# Designing a minibinder for a bacterial acyl carrier protein

The target is acyl carrier protein/NADH dehydrogenase (ubiquinone) 1 alpha/beta subcomplex 1 from Paraburkholderia caballeronis. Its site is mostly helical and mixes hydrophobic side chains with polar ones, many of them acidic.

Target sequence: MDAQSQPAPPLPQTVFDIVAMVLRCDAASLSSTTHLFNDLHVDSLNALEILIELEDAFAIEIGTDDAKKMQTLADVVALVTRMRAQPAQ

Starting 71-residue minibinder: SKREIKKELLQELRQNPAFEDELIAVLEAAGELPEVEQMAGGDPTMRRFLIRAAGISILADEIAAELEAQN

Modelled complex:
Amino acid sequence: MDAQSQPAPPLPQTVFDIVAMVLRCDAASLSSTTHLFNDLHVDSLNALEILIELEDAFAIEIGTDDAKKMQTLADVVALVTRMRAQPAQ
Amino acid sequence: SKREIKKELLQELRQNPAFEDELIAVLEAAGELPEVEQMAGGDPTMRRFLIRAAGISILADEIAAELEAQN
């Protein structure tokens, strides 16, 4: 367990890789302060694809309230981190 | 699974842009469209995003429930 204290893929990197995959850009060009709609000019279809790919990759469900809050990549990472670490009680 | 159904619905939306009309109808039937529009805050890009995300989620729930009832 201690040798596995860090998940195999780092969660922030996985989020950035998914976003870069959908937008066909270099993940290294992204930062935690990058804004999905304002900085990347993601259209609604690409934003939806990002949402669904995140849900699939992390086995989570992102509700409409949470989807509205996905402003920066840091917001996305924080949301996924919280939901993956404690999915249900 | 619901996630697999959502991915299939995304592909349908990509191939047929008019499919968004069905998503709007799903939101209206569920009584959710006014809340989604309030969440969008008058931003048309956010509105389309939230309509599609919420509509696909509800429709995927309905499809998953129908498949369970058939089995």

Every structure and binding outcome here comes from prediction rather than experiment. Each mutant is made from and compared with the template, the best design so far. Residues belong to the binder unless marked as the target's.

## Helices 1, 3 and 4 against the site

What verdict would you give R3->I, L10->K, F49->V and L50->E together for binding the target?

Prediction: Unfavourable; computed binding goes down. V49 cannot reach target L48, L51 and A67 as F49 does, and E50 only grazes the surface L50 covers. K10 keeps its neighbours but brings charge beside target L48 and I52, while I3 shifts to target D56. Lost hydrophobic packing is a likely cause.

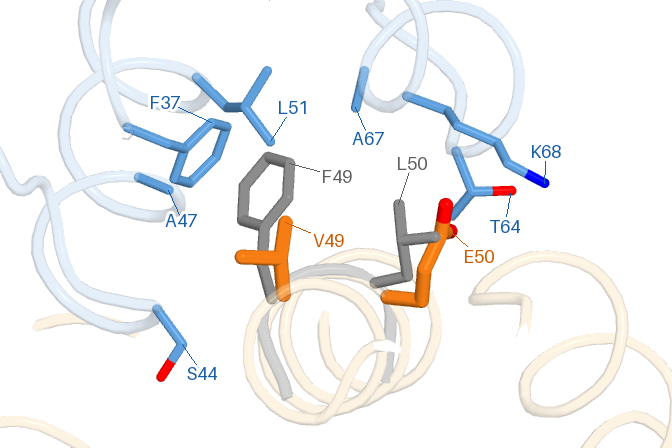
F49->V and L50->E near target F37, L51, T64 and A67, with old side chains gray, new ones orange and target residues blue. These views use one predicted model apiece and draw its polar contacts as dashes; only those that persist from model to model count as bonds in the text.

If M39->D and R48->T were adopted, would they be worth keeping?

Prediction: Not especially; modelled binding barely changes, so the template stays. D39 forms a salt bridge with target K68 but sits near the like charge of target D65, effects that may cancel. T48 still rests against target S44.

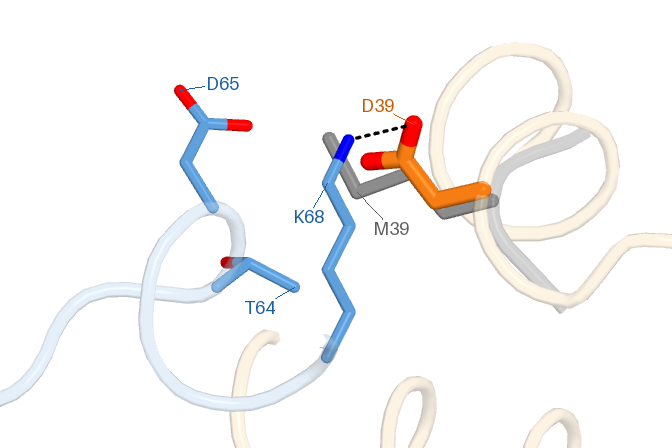
M39->D beside target T64, D65 and K68.

Would you estimate that L13->F with A53->D strengthens, weakens or preserves binding?

Prediction: Weakens, by this estimate. F13 keeps the contact with target L45. D53 gains a hydrogen bond to target T64 but presses a carboxylate against target L48, where shedding water may cost more than the bond repays.

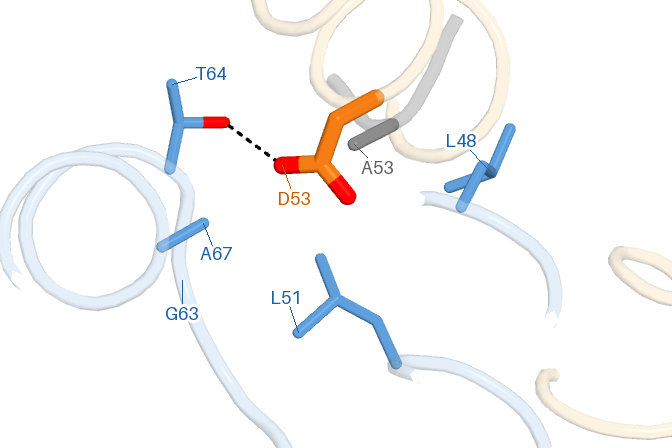
A53->D among target L48, L51, T64 and A67.

What is your verdict on M39->N with T45->S?

Prediction: Neutral; expected binding is flat, and neither is kept. N39 hydrogen-bonds to target K68 but leaves target T64 and D65, and S45 loses target F37. Those contacts seem to contribute little in this template.

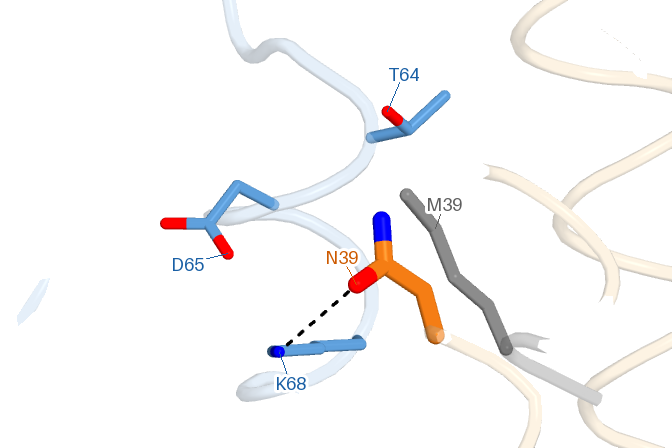
M39->N beside target T64, D65 and K68.

Would R14->L and F49->W be worth adopting?

Prediction: No, computed binding declines. L14 gives up the salt bridge to target E49. The larger W49 reaches target M70 but loses target S44 and L51. Either the missing charge pair or the altered ring fit could be responsible.

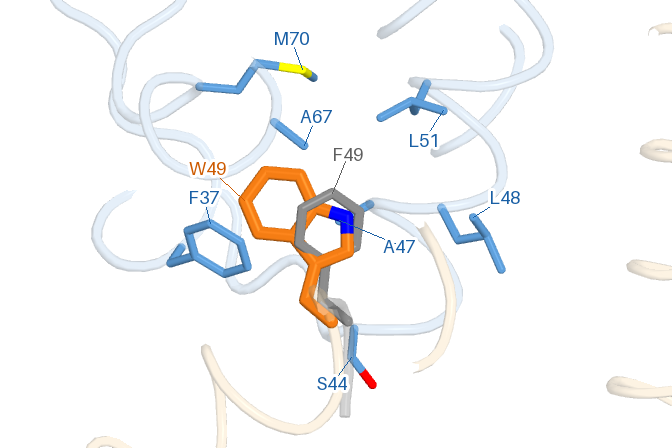
F49->W among target F37, L48, L51, A67 and M70.

## Around target S44 and T64

Does Q38->R with R52->Y strengthen, weaken or preserve binding?

Prediction: Strengthens it greatly, by this estimate, and this mutant becomes the template. R52 offers a hydrogen bond to target S44, whereas Y52 lies against target S44, L45 and L48. An aromatic ring plausibly suits those leucines better than a charged group does. T45 also gains a backbone hydrogen bond to target S44. Position 38 makes no lasting contact either way, which points toward Y52, although the mutations are not tested apart.

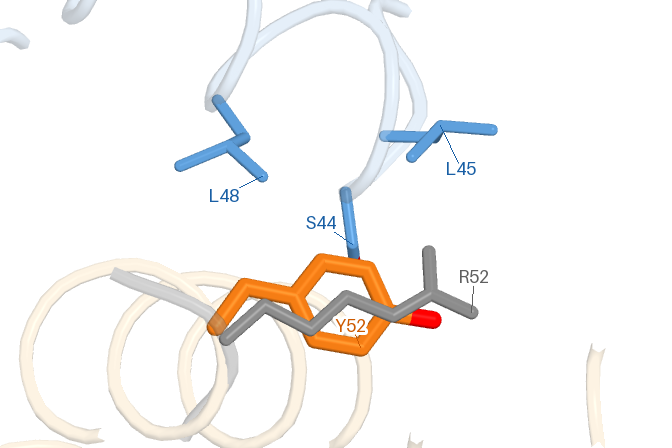
R52->Y beside target S44, L45 and L48.

How would you judge E4->R, M39->L, T45->I and D61->S together?

Prediction: Favourable; modelled binding goes up, and all four enter the template. L39 touches only target T64, and I45 keeps threonine's contacts while offering target F37 a more hydrophobic partner. R4 and S61 make no steady contact, but reduce negative charge, which may suit an acidic target. The contacts alone do not explain the gain.

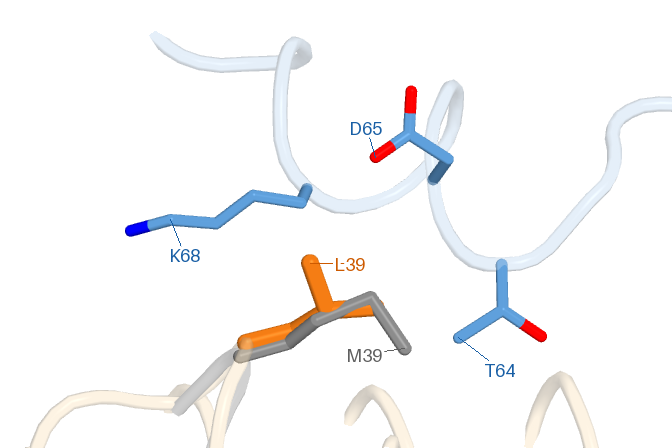
M39->L beside target T64, D65 and K68.

If K2->H and L50->H were adopted, would they earn their place?

Prediction: No, expected binding declines sharply. H2 loses the salt bridge to target E61, and H50 keeps target K68 while leaving target T64 and A67. Histidine, polar and mostly uncharged, probably substitutes poorly for both lysine's charge and leucine's packing.

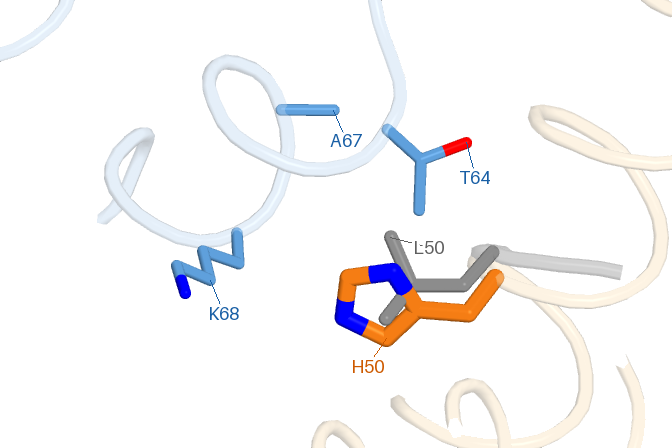
L50->H near target T64, A67 and K68.

What is your best estimate for F49->H with L50->A: stronger, weaker or preserved binding?

Prediction: Much weaker, by this estimate. H49 hydrogen-bonds to target S44 but abandons target A47, L48, L51 and A67, and A50 scarcely reaches target T64. A polar bond apparently cannot replace so much hydrophobic contact.

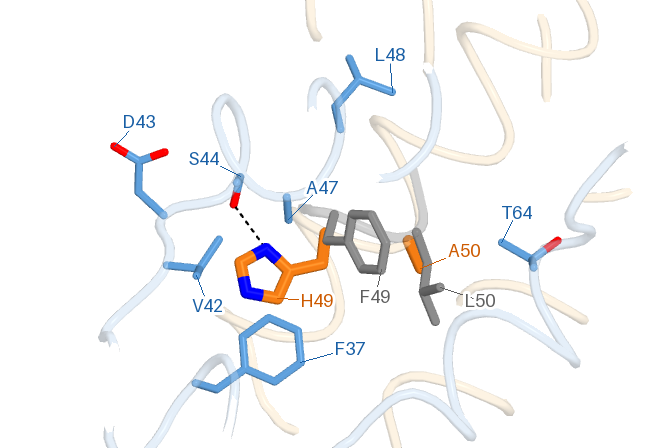
F49->H and L50->A near target F37, S44, L48 and T64.

What verdict would you give L50->F with Y52->W?

Prediction: Unfavourable; computed binding falls a long way. W52 meets the same residues as tyrosine, but F50 loses target A67. Nearby M46, A54 and I56 also lose contacts, suggesting that the bulkier rings prop helix 4 away from the target.

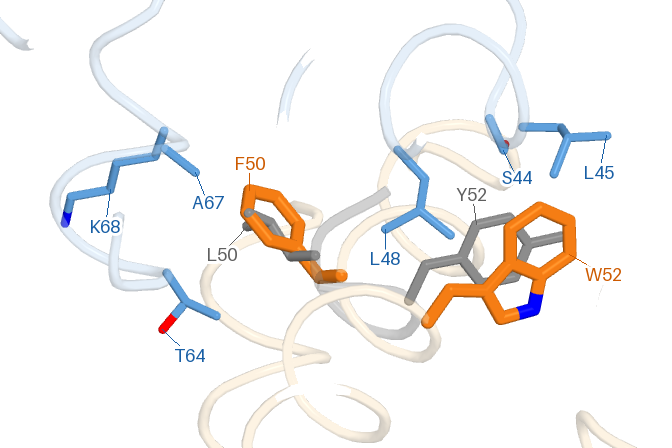
Y52->W and L50->F near target L45, L48, T64 and A67.

Are R14->Q, L39->M, Y52->W and A54->K worth keeping as a set?

Prediction: No, modelled binding declines. Q14 trades the salt bridge with target E49 for a hydrogen bond, and K54 only brushes target T64, although M39 adds contacts with target D65 and K68. W52 again keeps its neighbours while I56 loses target L48, hinting that tryptophan disturbs the surrounding fit.

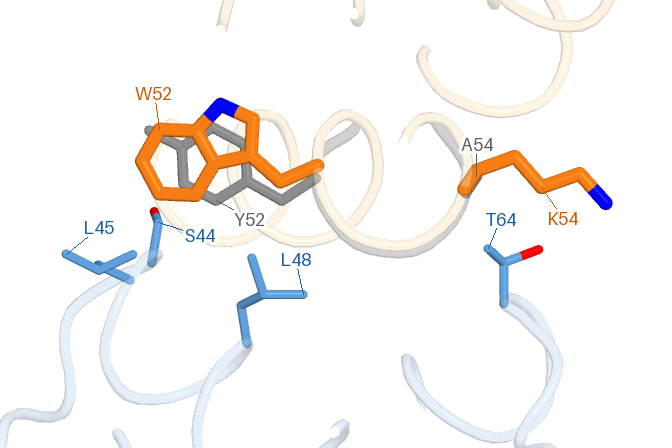
Y52->W and A54->K near target S44, L45, L48 and T64.

## The acidic flank and the surface around target F37

Would K6->L, L10->D, R14->L and F49->Y together strengthen, weaken or preserve binding?

Prediction: They weaken it severely, by this estimate. The binder has no reliable placement, so its new contacts cannot be read. The mutations remove the salt-bridge partners of target E55 and E49 and put an acid where L10 meets target L48, E49 and I52. That could be enough, leaving the effect of Y49 unknown.

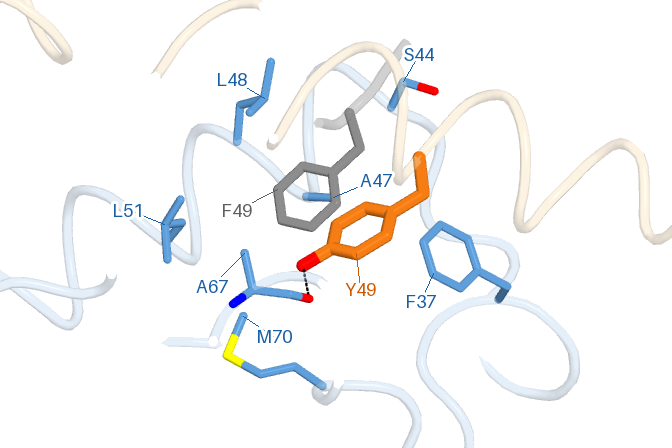
F49->Y with target F37, A47, L48, L51 and A67.

How would you rate L39->M with I45->E?

Prediction: Unfavourable; expected binding goes down. M39 adds contacts with target D65 and K68, while M46 loses the latter. E45 gains hydrogen bonds to target S44 but leaves target F37. An added carboxylate may be costly against this acidic target, even when it finds partners.

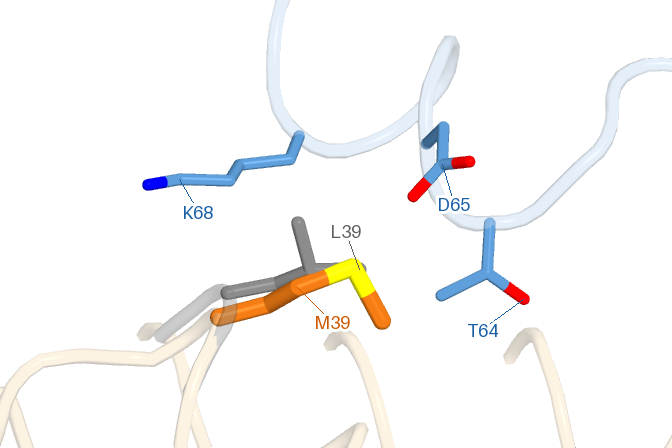
L39->M beside target T64, D65 and K68.

Would you keep K6->Q, L39->V, M46->L and I56->V for binding purposes?

Prediction: No, computed binding declines steeply. Q6 replaces the salt bridge to target E55 with a hydrogen bond, and V39 moves from target T64 to target K68. L46 loses target F37, and V56 hardly reaches target L48. Several modest losses of reach and charge probably add up.

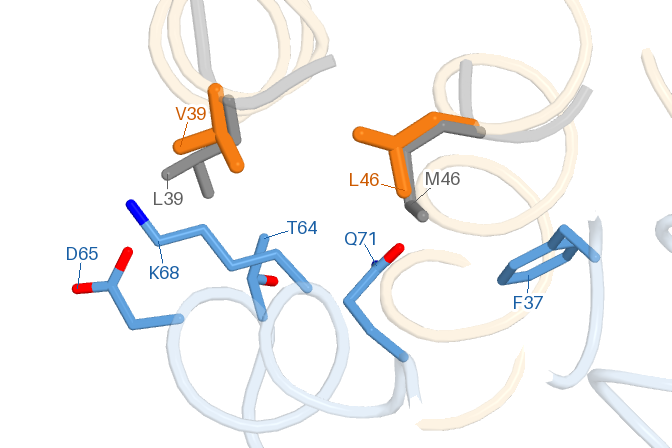
L39->V and M46->L near target F37, T64 and K68.

Do you expect I45->Y with L50->V to strengthen, weaken or preserve binding?

Prediction: The pair weakens it greatly, by this estimate. Y45 keeps the backbone hydrogen bond to target S44, but both it and M46 lose target F37. V50 retains only target T64. A ring may be too bulky at one position and valine too short at the other.

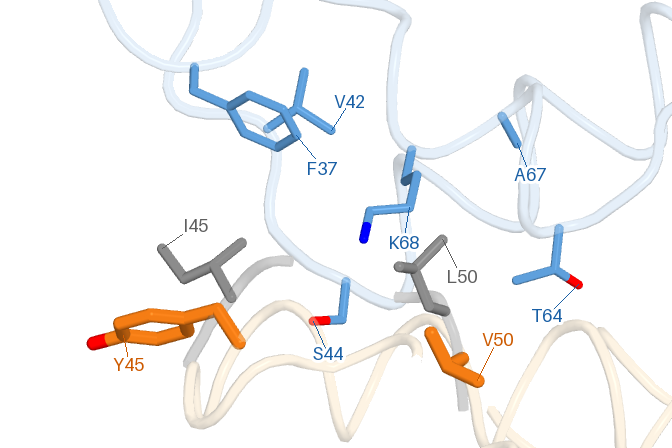
I45->Y and L50->V near target F37, S44, T64 and A67.

What is your verdict on R14->Q, E32->L, L39->A and I45->Q?

Prediction: Unfavourable; modelled binding drops. Q45 keeps target F37 and adds a hydrogen bond to the backbone of target V42, while L32 stays off the interface. Q14 loses the salt bridge to target E49, and A39 swaps target T64 for target K68. These changes may outweigh the new bond.

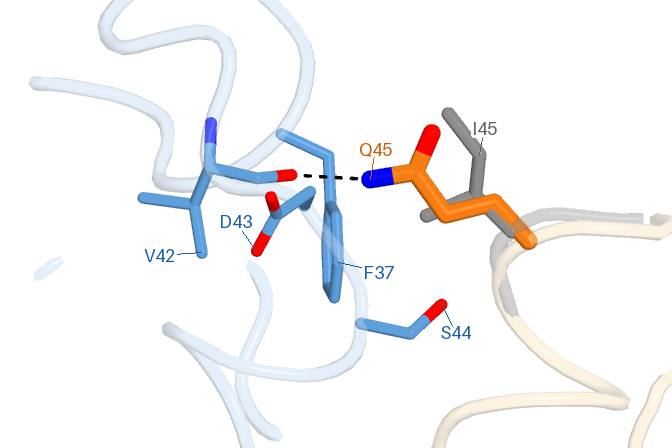
I45->Q beside target F37, V42, D43 and S44.

If L13->M, I45->M, L50->K and A54->R were adopted, would they be worth keeping?

Prediction: No, expected binding declines heavily. M13 and R54 keep their neighbours, and M45 adds target D43. However, K50 merely skims target K68, and L39, M46 and I56 all lose contacts. Replacing a packed leucine with a charge beside a target lysine is a likely contributor.

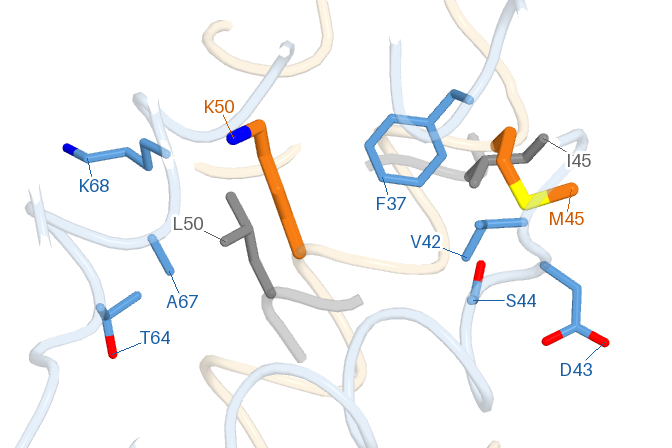
I45->M and L50->K near target F37, S44, A67 and K68.

## Charged positions along helices 1 and 4

Does K6->Y with R48->K strengthen, weaken or preserve binding?

Prediction: Weakens, by this estimate. Y6 stays against target I52 but cannot form the salt bridge to target E55, and K48 nearly loses target S44. Either loss could matter.

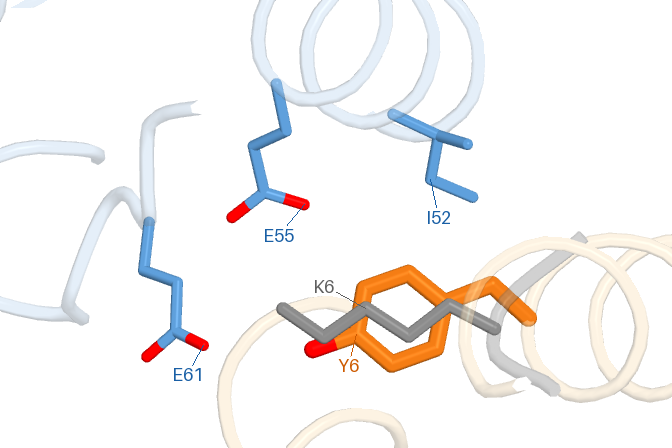
K6->Y near target I52, E55 and E61.

What verdict would you give E8->Q with E66->R?

Prediction: Neutral; computed binding is flat, and the template stays. Neither position makes a steady target contact, though A54 slips off target T64. Making the binder more positive away from the interface does not appear sufficient to help.

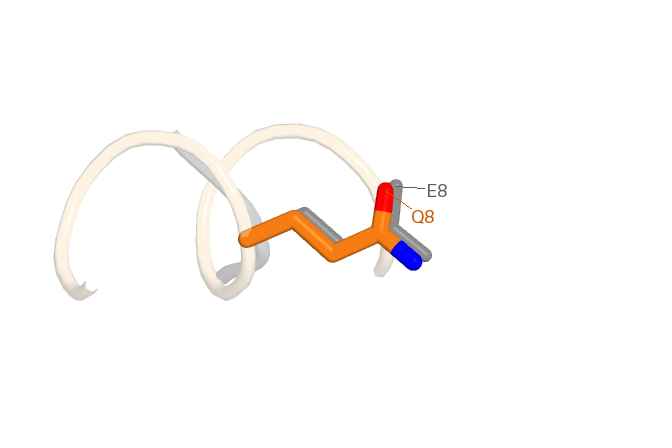
E8->Q, with no target residue close enough to be drawn.

## What this target wants from a binder

The best design carries Q38->R and R52->Y, followed by E4->R, M39->L, T45->I and D61->S. It is predicted to bind far better than the start, with a confidently modelled interface.

Final sequence: SKRRIKKELLQELRQNPAFEDELIAVLEAAGELPEVERLAGGDPIMRRFLIYAAGISILASEIAAELEAQN

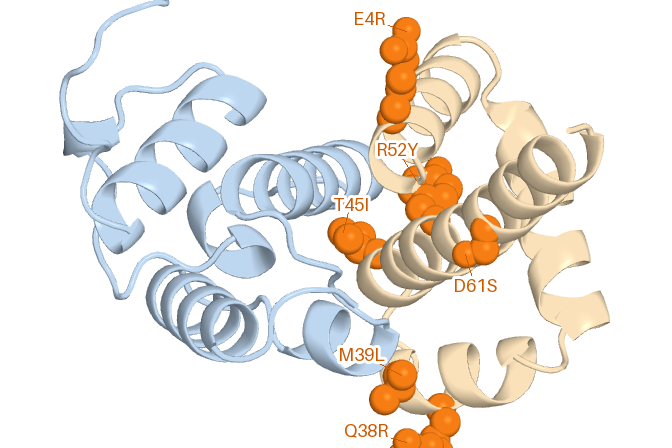
The whole final complex, with the target pale blue, the binder pale orange and side chains that differ from the start as orange spheres.

The predictions favour a closely fitted hydrophobic face on helix 4. F49 spans target F37, A47, L48, L51 and A67; L50 covers target T64, A67 and K68; and Y52 lies over target S44, L45 and L48. Nonpolar I45, M46, I56 and a small A54 surround them, with L39 contributing from helix 3.

On helix 1, they favour hydrophobic L10 and L13 flanked by positive side chains, with K2, K6, K7 and R14 pairing with target E61, E55, D56 and E49, respectively.

They disfavour removing those salt bridges, putting charge into the hydrophobic face, resizing F49 or L50, and enlarging Y52 to tryptophan. Because every mutant combines mutations, these preferences are inferences, best supported at positions 49 and 50, where every replacement accompanies weaker predicted binding.